Fitting a nanobody to a charged surface of TonB

How does a binder grip a surface where long, flexible lysines and arginines surround a few small nonpolar residues and a stretch of exposed backbone? That was the problem posed to a nanobody by this site on protein TonB from Alphaproteobacteria. Every structure and outcome here was computed, and none was measured in an assay.

The target sequence was: MMVCAGMVMAAGPMLAAPAAFAGDAGLVAKKRVAPVYPRGAERRKIEGHVVVTYNVNTDGSVSDVAVAEAVPEGVFDDAAVKAVSKWKYKPIESPVKGARAKIGFKLQS

The starting nanobody was: QVQLVESGGGLVQAGGSLRLSCAASGYTSSISQMGWFRQAPGKEREGVAAMEWSDGETLYADSVKGRFTISRDKGKNTVYLQMDSLKPEDTATYYCAAFVEGAGGEFQYQWGQGTQVTVSS

A model of the two together, with the target as the first chain:
């Protein structure tokens, strides 16, 4: 009957739920518009990336696109936001908040 | 990882036509868009035409609208560029490009080696 006290610690670890992943599970892309490489950056051979966050509405449309990281800052931000704002997903039963995408800008594969 | 192979470039007289092809291989299920860019000597690379891979929607640069047509064979992961009424200013290296989701969830362009189109007057 030692187990009773051990229950143990009200089984504190058993009460802790594992951290759930962010709300991107179950999203199926319908359309992903590519960003336009900024002409000034292309001319100067600048490469980089942008990480954006966004929400997916129940109809699959994207809203509230924001820049979480931009390298270099101020170069690719607008191109990434414009593209992701046009992304579409298959409809979902409840909105997804805080989905993320990293968009790379490279001149040669 | 997507590999792109262009073909169909060449020398043509002004007013003539060429058809470019670009076949994609590798992890082609990651393709979101395919299209064509071009770069003339001393100029910046510019977008020419693109096709959204999910629904086939097309986009064109103003300079080629009405003269160039992008099309595809989705089963072969191949995109085509029909270039009609060619002008000397269309002379450039034409690159196929695909916008893809890579390992780790990063989206980026993958590029072909390019094919030369030369339009003589």
């Amino acid at each position: 009957m030692m187990v009773c006290a051990g229950m143990v610690m009200a089984a504190g670890p058993m009460l802790a739920a594992p951290a759930a992943f962010a709300g991107d599970a179950g999203l199926v892309a319908k359309k992903r518009v590519a960003p336009v490489y900024p002409r000034g950056a292309e001319r100067r051979k600048i490469e980089g990336h942008v990480v954006v966050t966004y929400n997916v509405n129940t109809d699959g449309s994207v809203s509230d696109v924001a820049v979480a990281e931009a390298v270099p800052e101020g170069v690719f931000d607008d191109a990434a936001v414009k593209a992701v704002s046009k992304w579409k997903y298959k409809p979902i039963e409840s909105p997804v908040k805080g989905a993320r995408a990293k968009i790379g800008f490279k001149l040669q594969s | 990882q997507v590999q792109l192979v262009e073909s169909g470039g060449g020398l043509v007289q002004a007013g003539g036509s060429l058809r470019l092809s670009c076949a994609a291989s590798g992890y082609t299920s990651s393709i979101s868009q395919m299209g064509w860019f071009r770069q003339a000597p001393g100029k910046e690379r510019e977008g020419v035409a693109a096709m959204e891979w999910s629904d086939g929607e097309t986009l064109y640069a103003d300079s080629v609208k009405g003269r160039f047509t992008i099309s595809r064979d989705k089963g072969k992961n191949t995109v085509y560029l029909q270039m009609d009424s060619l002008k000397p200013e269309d002379t450039a290296t034409y690159y196929c490009a695909a916008f893809v989701e890579g390992a780790g969830g990063e989206f980026q362009y993958q590029w072909g080696q390019g094919t030369q189109v030369t339009v003589s007057s």

Residues are numbered sequentially along each chain, with no antibody scheme. At the start, the binder's CDR3 loop laid Phe99 against target Ala34 and Pro35, paired Glu101 with target Arg32, and set Phe107 alongside a target strand. Each step made substitutions in the binder and was compared with the parent sequence, the best design up to then.

The first step, Phe99Asp, gave a poorer predicted binder. A short carboxylate was probably no replacement for a ring lying on target Ala34 and Pro35, although the variant could not be placed reliably.

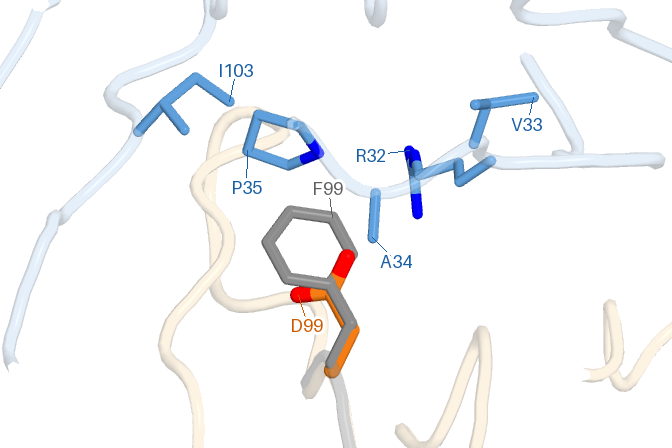
Phe99Asp laid onto the parent's pose near target Ala34 and Pro35, with the old side chain gray, the new one orange and target residues blue. Dashes in these pictures mark polar contacts in a single prediction; the text counts only contacts that most of the models share.

Phe107Asp ranked lower too. The phenylalanine had touched target Arg32, Trp87, Ala101 and Ile103, while its backbone hydrogen-bonded to those of target Lys102 and Gly104. The new pose was uncertain, but those partly nonpolar surroundings may have disfavored a charge.

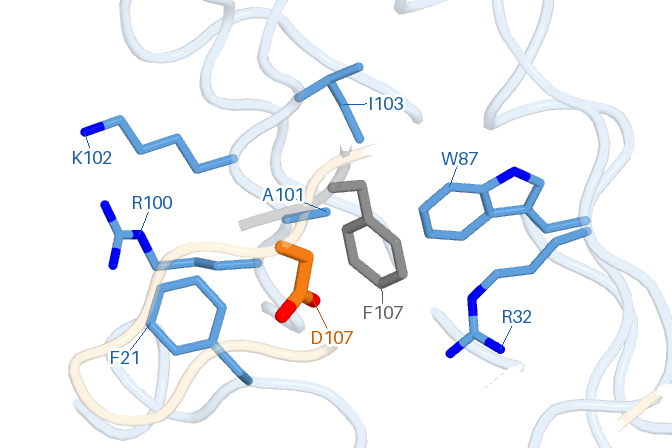
Phe107Asp near target Arg32, Trp87 and Ile103.

With Glu52Asp, Glu101Met and Phe107Gln together, computed binding went down. They shortened a CDR2 side chain beside target Lys31, removed the charge that paired with target Arg32, and made position 107 polar. No dependable structure emerged, and the blame could not be divided.

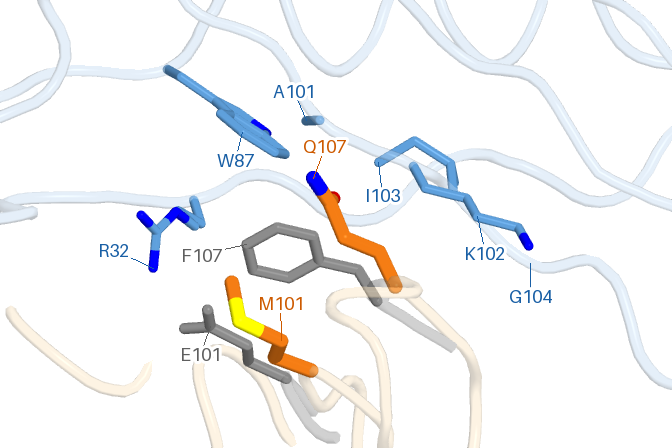
Phe107Gln and Glu101Met laid onto the parent's pose near target Arg32 and Trp87.

Glu52Arg ranked below the parent sequence. The glutamate had rested against target Lys31, so repulsion between positive charges was a plausible cause, though the arginine's contacts remained unresolved.

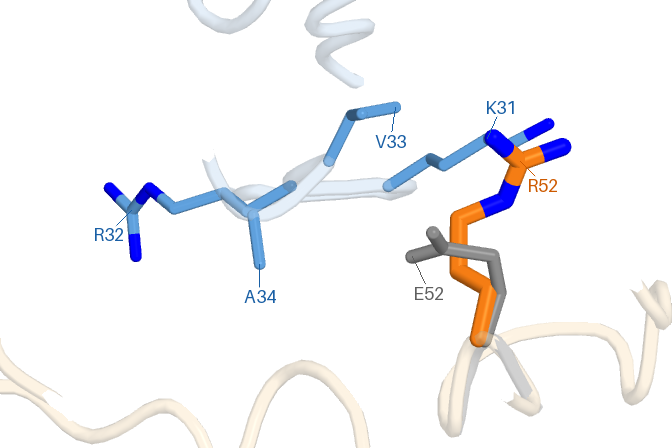
Glu52Arg overlaid on the parent's pose beside target Lys31 and Arg32.

Ser32Asn, Ser54Ala and Phe107Arg made a poorer predicted binder, with no trustworthy placement. Binder Ser32, in CDR1, had only grazed target Arg32, and Ser54 had hydrogen-bonded to the backbone of target Lys30. Losing that hydroxyl or bringing another arginine near target Arg32 could each have hurt.

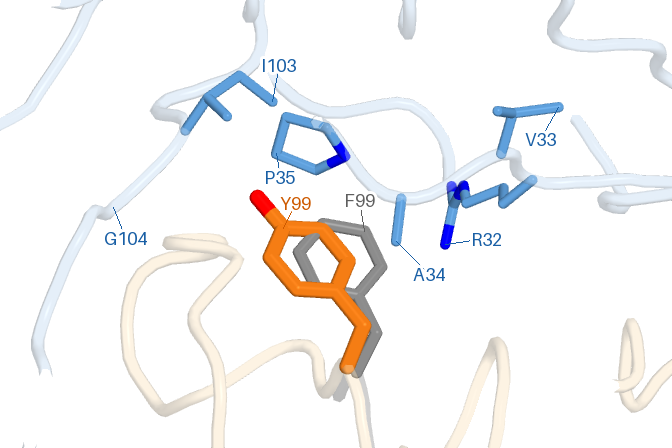
Phe99Tyr near target Ala34 and Pro35.



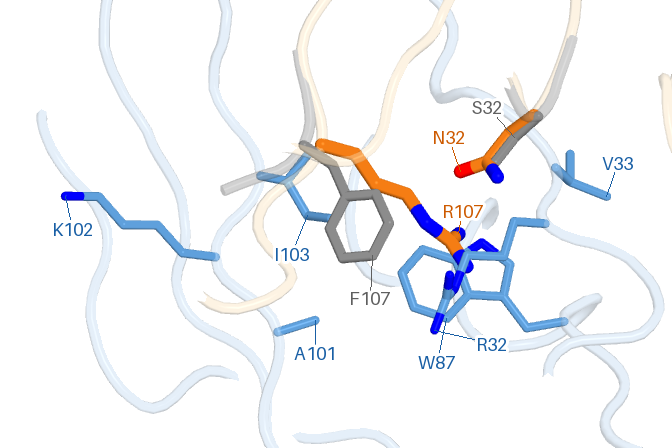
Phe107Arg and Ser32Asn laid onto the parent's pose near target Arg32 and Trp87.

Just before that triple step, Phe99Tyr alone had also ranked lower. It added only a hydroxyl to the ring on target Ala34 and Pro35, yet the pose became uncertain, and the contacts offered no explanation.

Computed binding fell with Phe107Gly. Glycine could in principle keep the backbone hydrogen bonds, but no firm pose was found. Position 107 seemed to need a side chain, to cover the target or to restrain the loop.

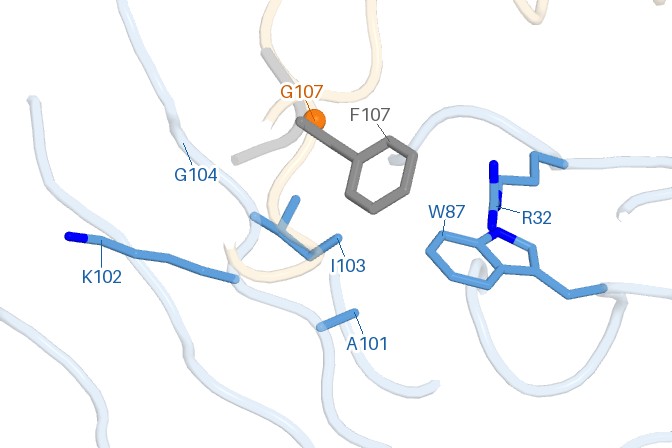
Phe107Gly overlaid on the parent's pose near target Trp87, Lys102 and Gly104.

Ser32Tyr ranked far higher and became the new parent sequence. Where serine had scarcely reached target Arg32, tyrosine lay against it. An aromatic ring offers a broad face to an arginine, which probably explained the gain, even though framework Glu44 stopped resting on target Arg39.

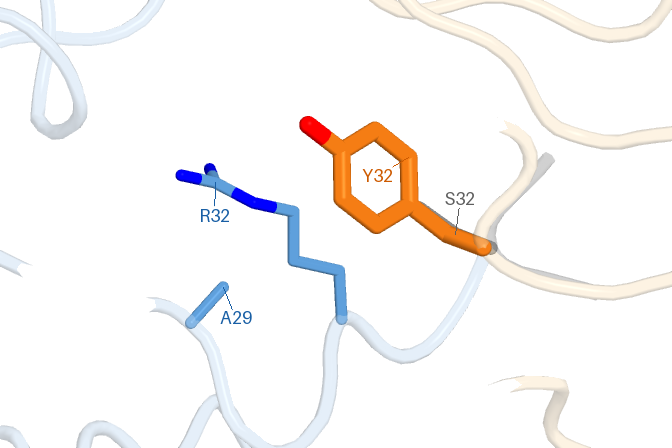
Ser32Tyr beside target Ala29 and Arg32.

Glu52Ala left computed binding about unchanged and was not kept. Alanine gave up most of the contact with target Lys31, while binder Tyr32 gained a hydrogen bond to target Arg32 and binder Gln33 gained one to the backbone of target Ala34. The acid thus appeared dispensable, although arginine had been unwelcome in its place.

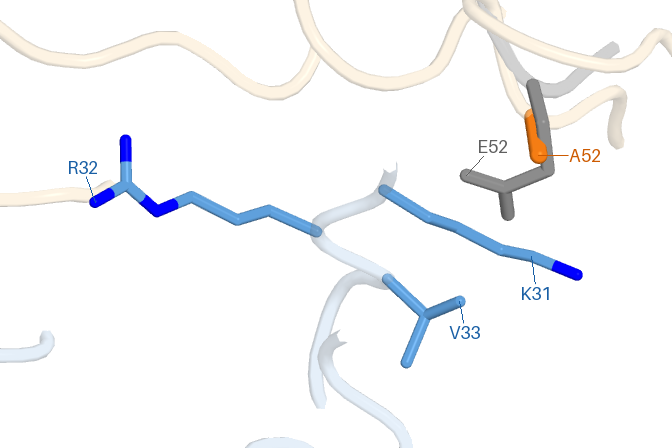
Glu52Ala near target Lys31, Arg32 and Val33.

Gln33Trp, Phe99Trp and Glu106Gln produced a far poorer predicted binder that could not be positioned with confidence. Two bulky rings near target Ala34 may have crowded the interface, and neutralizing Glu106 ruled out its salt bridge with target Lys102. These effects could not be separated.

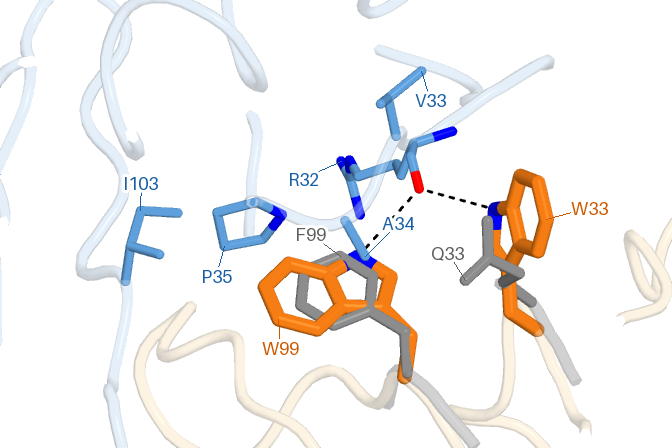
Phe99Trp and Gln33Trp around target Val33, Ala34 and Pro35.

Tyr32Lys, Phe99Tyr and Gly104Arg ranked far lower, again without a reliable structure. Binder Gly104 had only brushed target Phe21. Trading the ring on target Arg32 for a like charge was a reasonable suspect, but it was one of three substitutions.

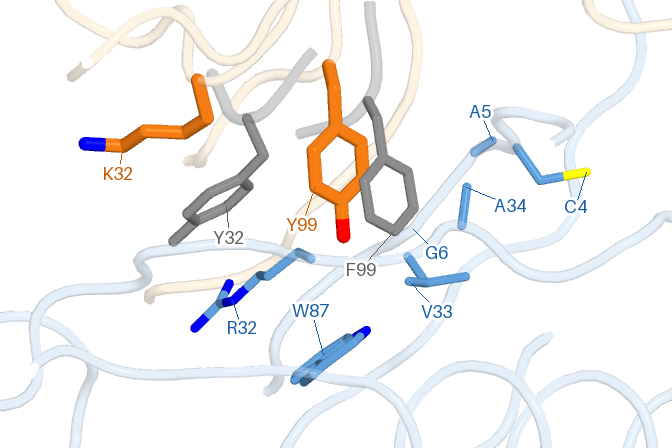
Phe99Tyr and Tyr32Lys with target Arg32, Val33 and Ala34.

With Tyr32Glu, computed binding went down. The glutamate kept contact with target Arg32 and even formed a salt bridge, while binder Phe99 lost touch with target Val33. An ion pair apparently offered less here than the ring, perhaps because both charges had to shed water.

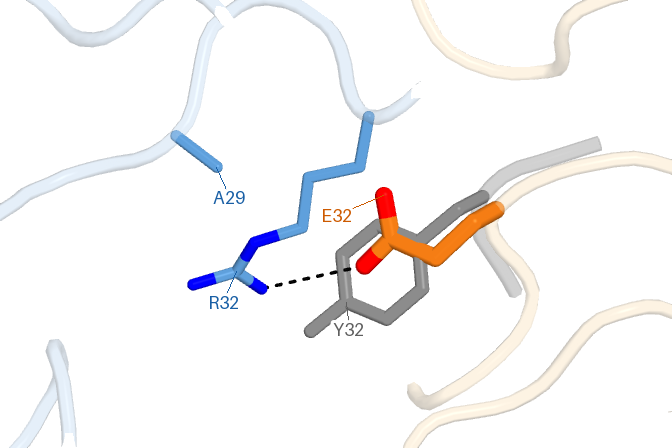
Tyr32Glu beside target Ala29 and Arg32.

Phe107Val gave a far better predicted binder and was carried forward. Valine kept the backbone hydrogen bonds to target Lys102 and Gly104 but lost the ring's side-chain contacts. Elsewhere, binder Tyr32 gained a hydrogen bond to target Arg32, and framework Trp111 settled against target Leu107. Valine is nonpolar and favors an extended backbone, so it may have supported strand pairing better than aspartate or glycine, with less bulk than phenylalanine.

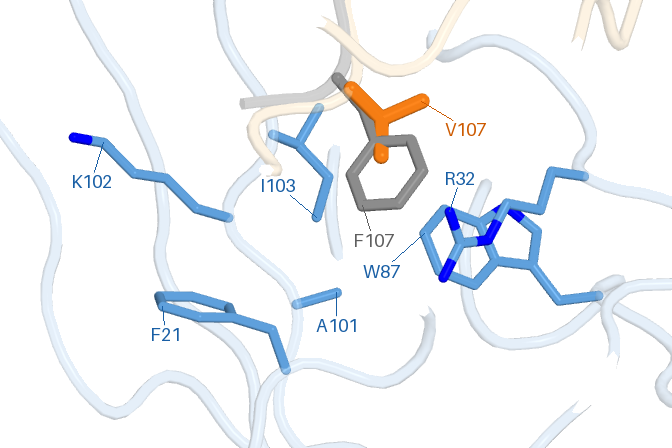
Phe107Val near target Trp87, Lys102 and Ile103.

Phe99Tyr, Gly102Thr and Gln108Arg together ranked higher, and all three entered the parent sequence. Tyr99 covered target Arg32 through Pro35 as phenylalanine had, Thr102 made no lasting target contact, and Arg108 reached target Lys106 as well as Gly104. Binder Val107 now touched target Arg32 and Trp87, while Glu106 lost a hydrogen bond to the backbone of target Gly104. No single substitution could take the credit, and Phe99Tyr alone had ranked lower in the starting design.

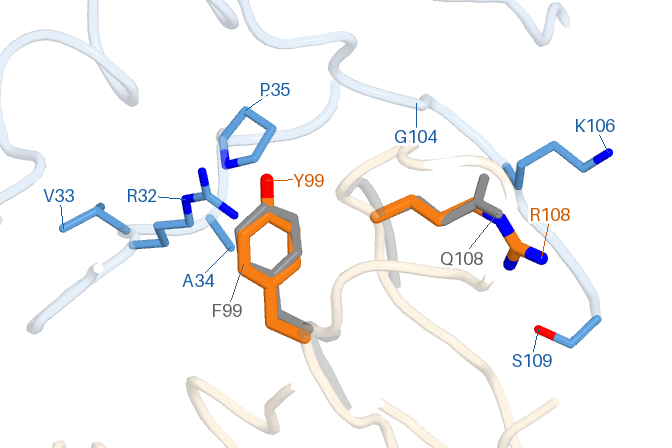
Phe99Tyr and Gln108Arg with target Ala34, Pro35, Gly104 and Lys106.

Computed binding dropped sharply with Glu101Trp, and the pose became uncertain. The glutamate had formed a salt bridge with target Arg32. Losing that pairing, having to fit a large indole, or both, probably accounted for the fall.

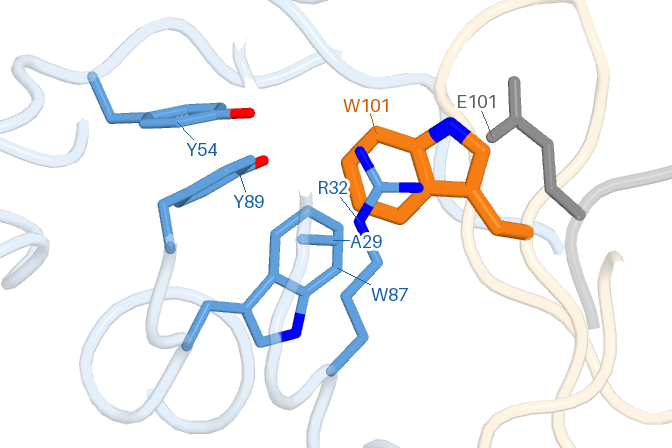
Glu101Trp laid onto the parent's pose near target Arg32, Trp87 and Tyr89.

Val107Glu ranked lower. The glutamate preserved the backbone pairing and the contact with target Trp87, and it formed a salt bridge with target Arg32, but binder Glu101 lost its own. Binder Tyr99 and Trp111 also slipped from target Val33 and Leu107, respectively. The two acids seemed to compete for one arginine, and new hydrogen bonds from binder Gln33 and Glu52 to its backbone did not make up the difference.

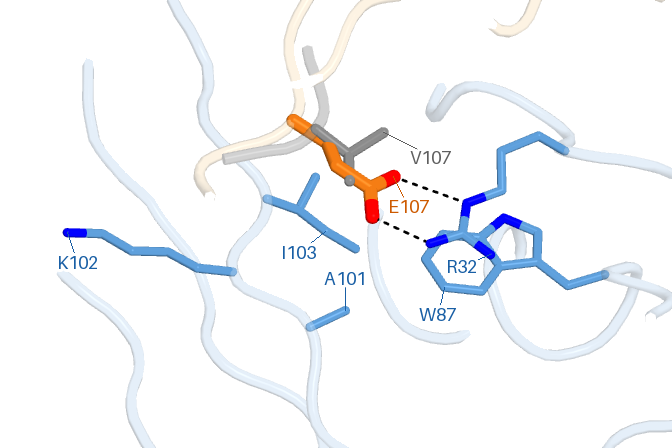
Val107Glu near target Arg32 and Trp87.

Tyr32Gln made a far poorer predicted binder. Glutamine still lay against target Arg32 but lost the hydrogen bond to it and the contact with target Ala29, and binder Tyr99 came away from target Val33. As with glutamate, a flexible polar chain seemed unable to do the ring's job.

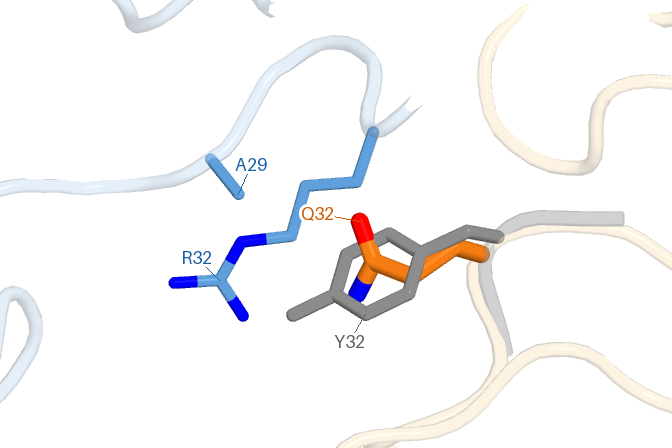
Tyr32Gln beside target Ala29 and Arg32.

Arg108Asn sent computed binding far down. The shorter side chain touched target Gly104 but no longer Lys106. Binder Val107 parted from target Trp87 and binder Gln110 from target Ser109, although Glu106 gained a salt bridge with target Lys102. Because the arginine had lain beside a lysine, its reach probably mattered more than its charge.

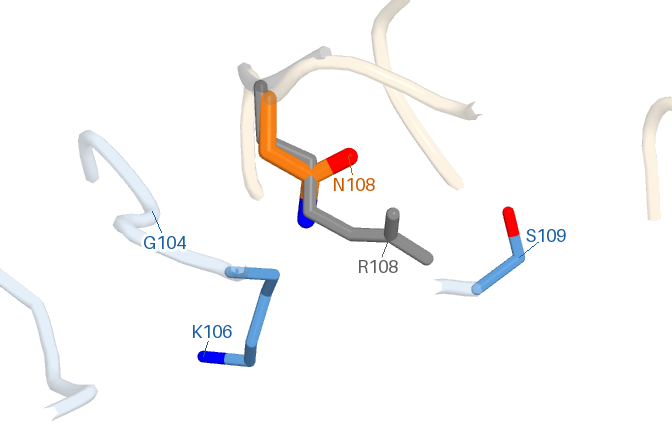
Arg108Asn near target Gly104, Lys106 and Ser109.

Tyr99Leu ranked far lower. Leucine held on to target Arg32 and Ala34 but missed Val33 and Pro35, and framework Glu44 came close to the like charge of target Glu42. Nonpolar character alone apparently could not replace a ring's flat span.

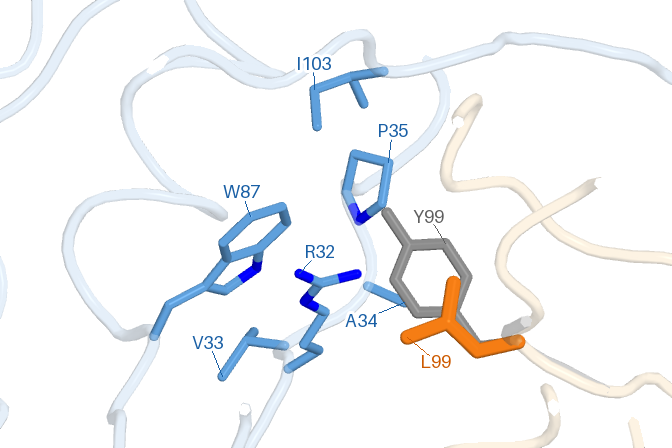
Tyr99Leu along target Arg32, Val33, Ala34 and Pro35.

The best design overall came from the fourteenth step and carried Ser32Tyr, Phe99Tyr, Gly102Thr, Phe107Val and Gln108Arg. It ranked far higher than the start, and its interface was modelled with confidence.

Its sequence was: QVQLVESGGGLVQAGGSLRLSCAASGYTSSIYQMGWFRQAPGKEREGVAAMEWSDGETLYADSVKGRFTISRDKGKNTVYLQMDSLKPEDTATYYCAAYVETAGGEVRYQWGQGTQVTVSS

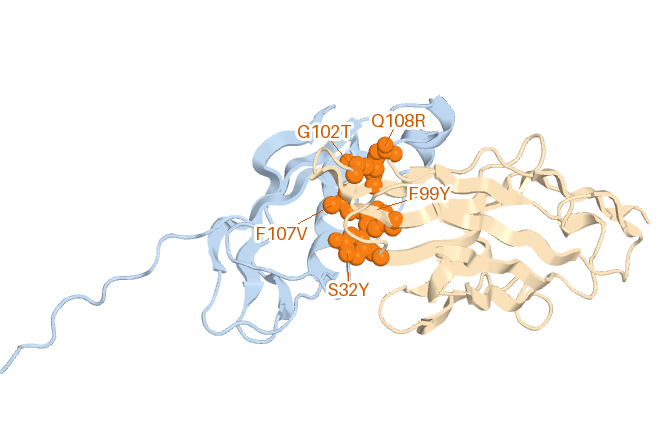
The whole final complex, with the target pale blue, the binder pale orange and the side chains that differ from the start as orange spheres.

What, then, did this target want? The predictions favored surrounding target Arg32 with a tyrosine at binder position 32, a glutamate at 101 and a compact, nonpolar valine at 107, whose backbone paired with the target strand. They favored phenylalanine or tyrosine at binder position 99 to span target Arg32 through Pro35, with tyrosine succeeding only alongside other substitutions, and a long arginine over a short asparagine at 108. Binder position 52 tolerated alanine but not arginine.

The predictions disfavored flexible polar replacements at binder position 32, aspartate or leucine at 99, tryptophan at 101, and acids or glycine at 107. Although the site was rich in positive charge, every acid introduced at a new position lowered computed binding, even when it made a salt bridge.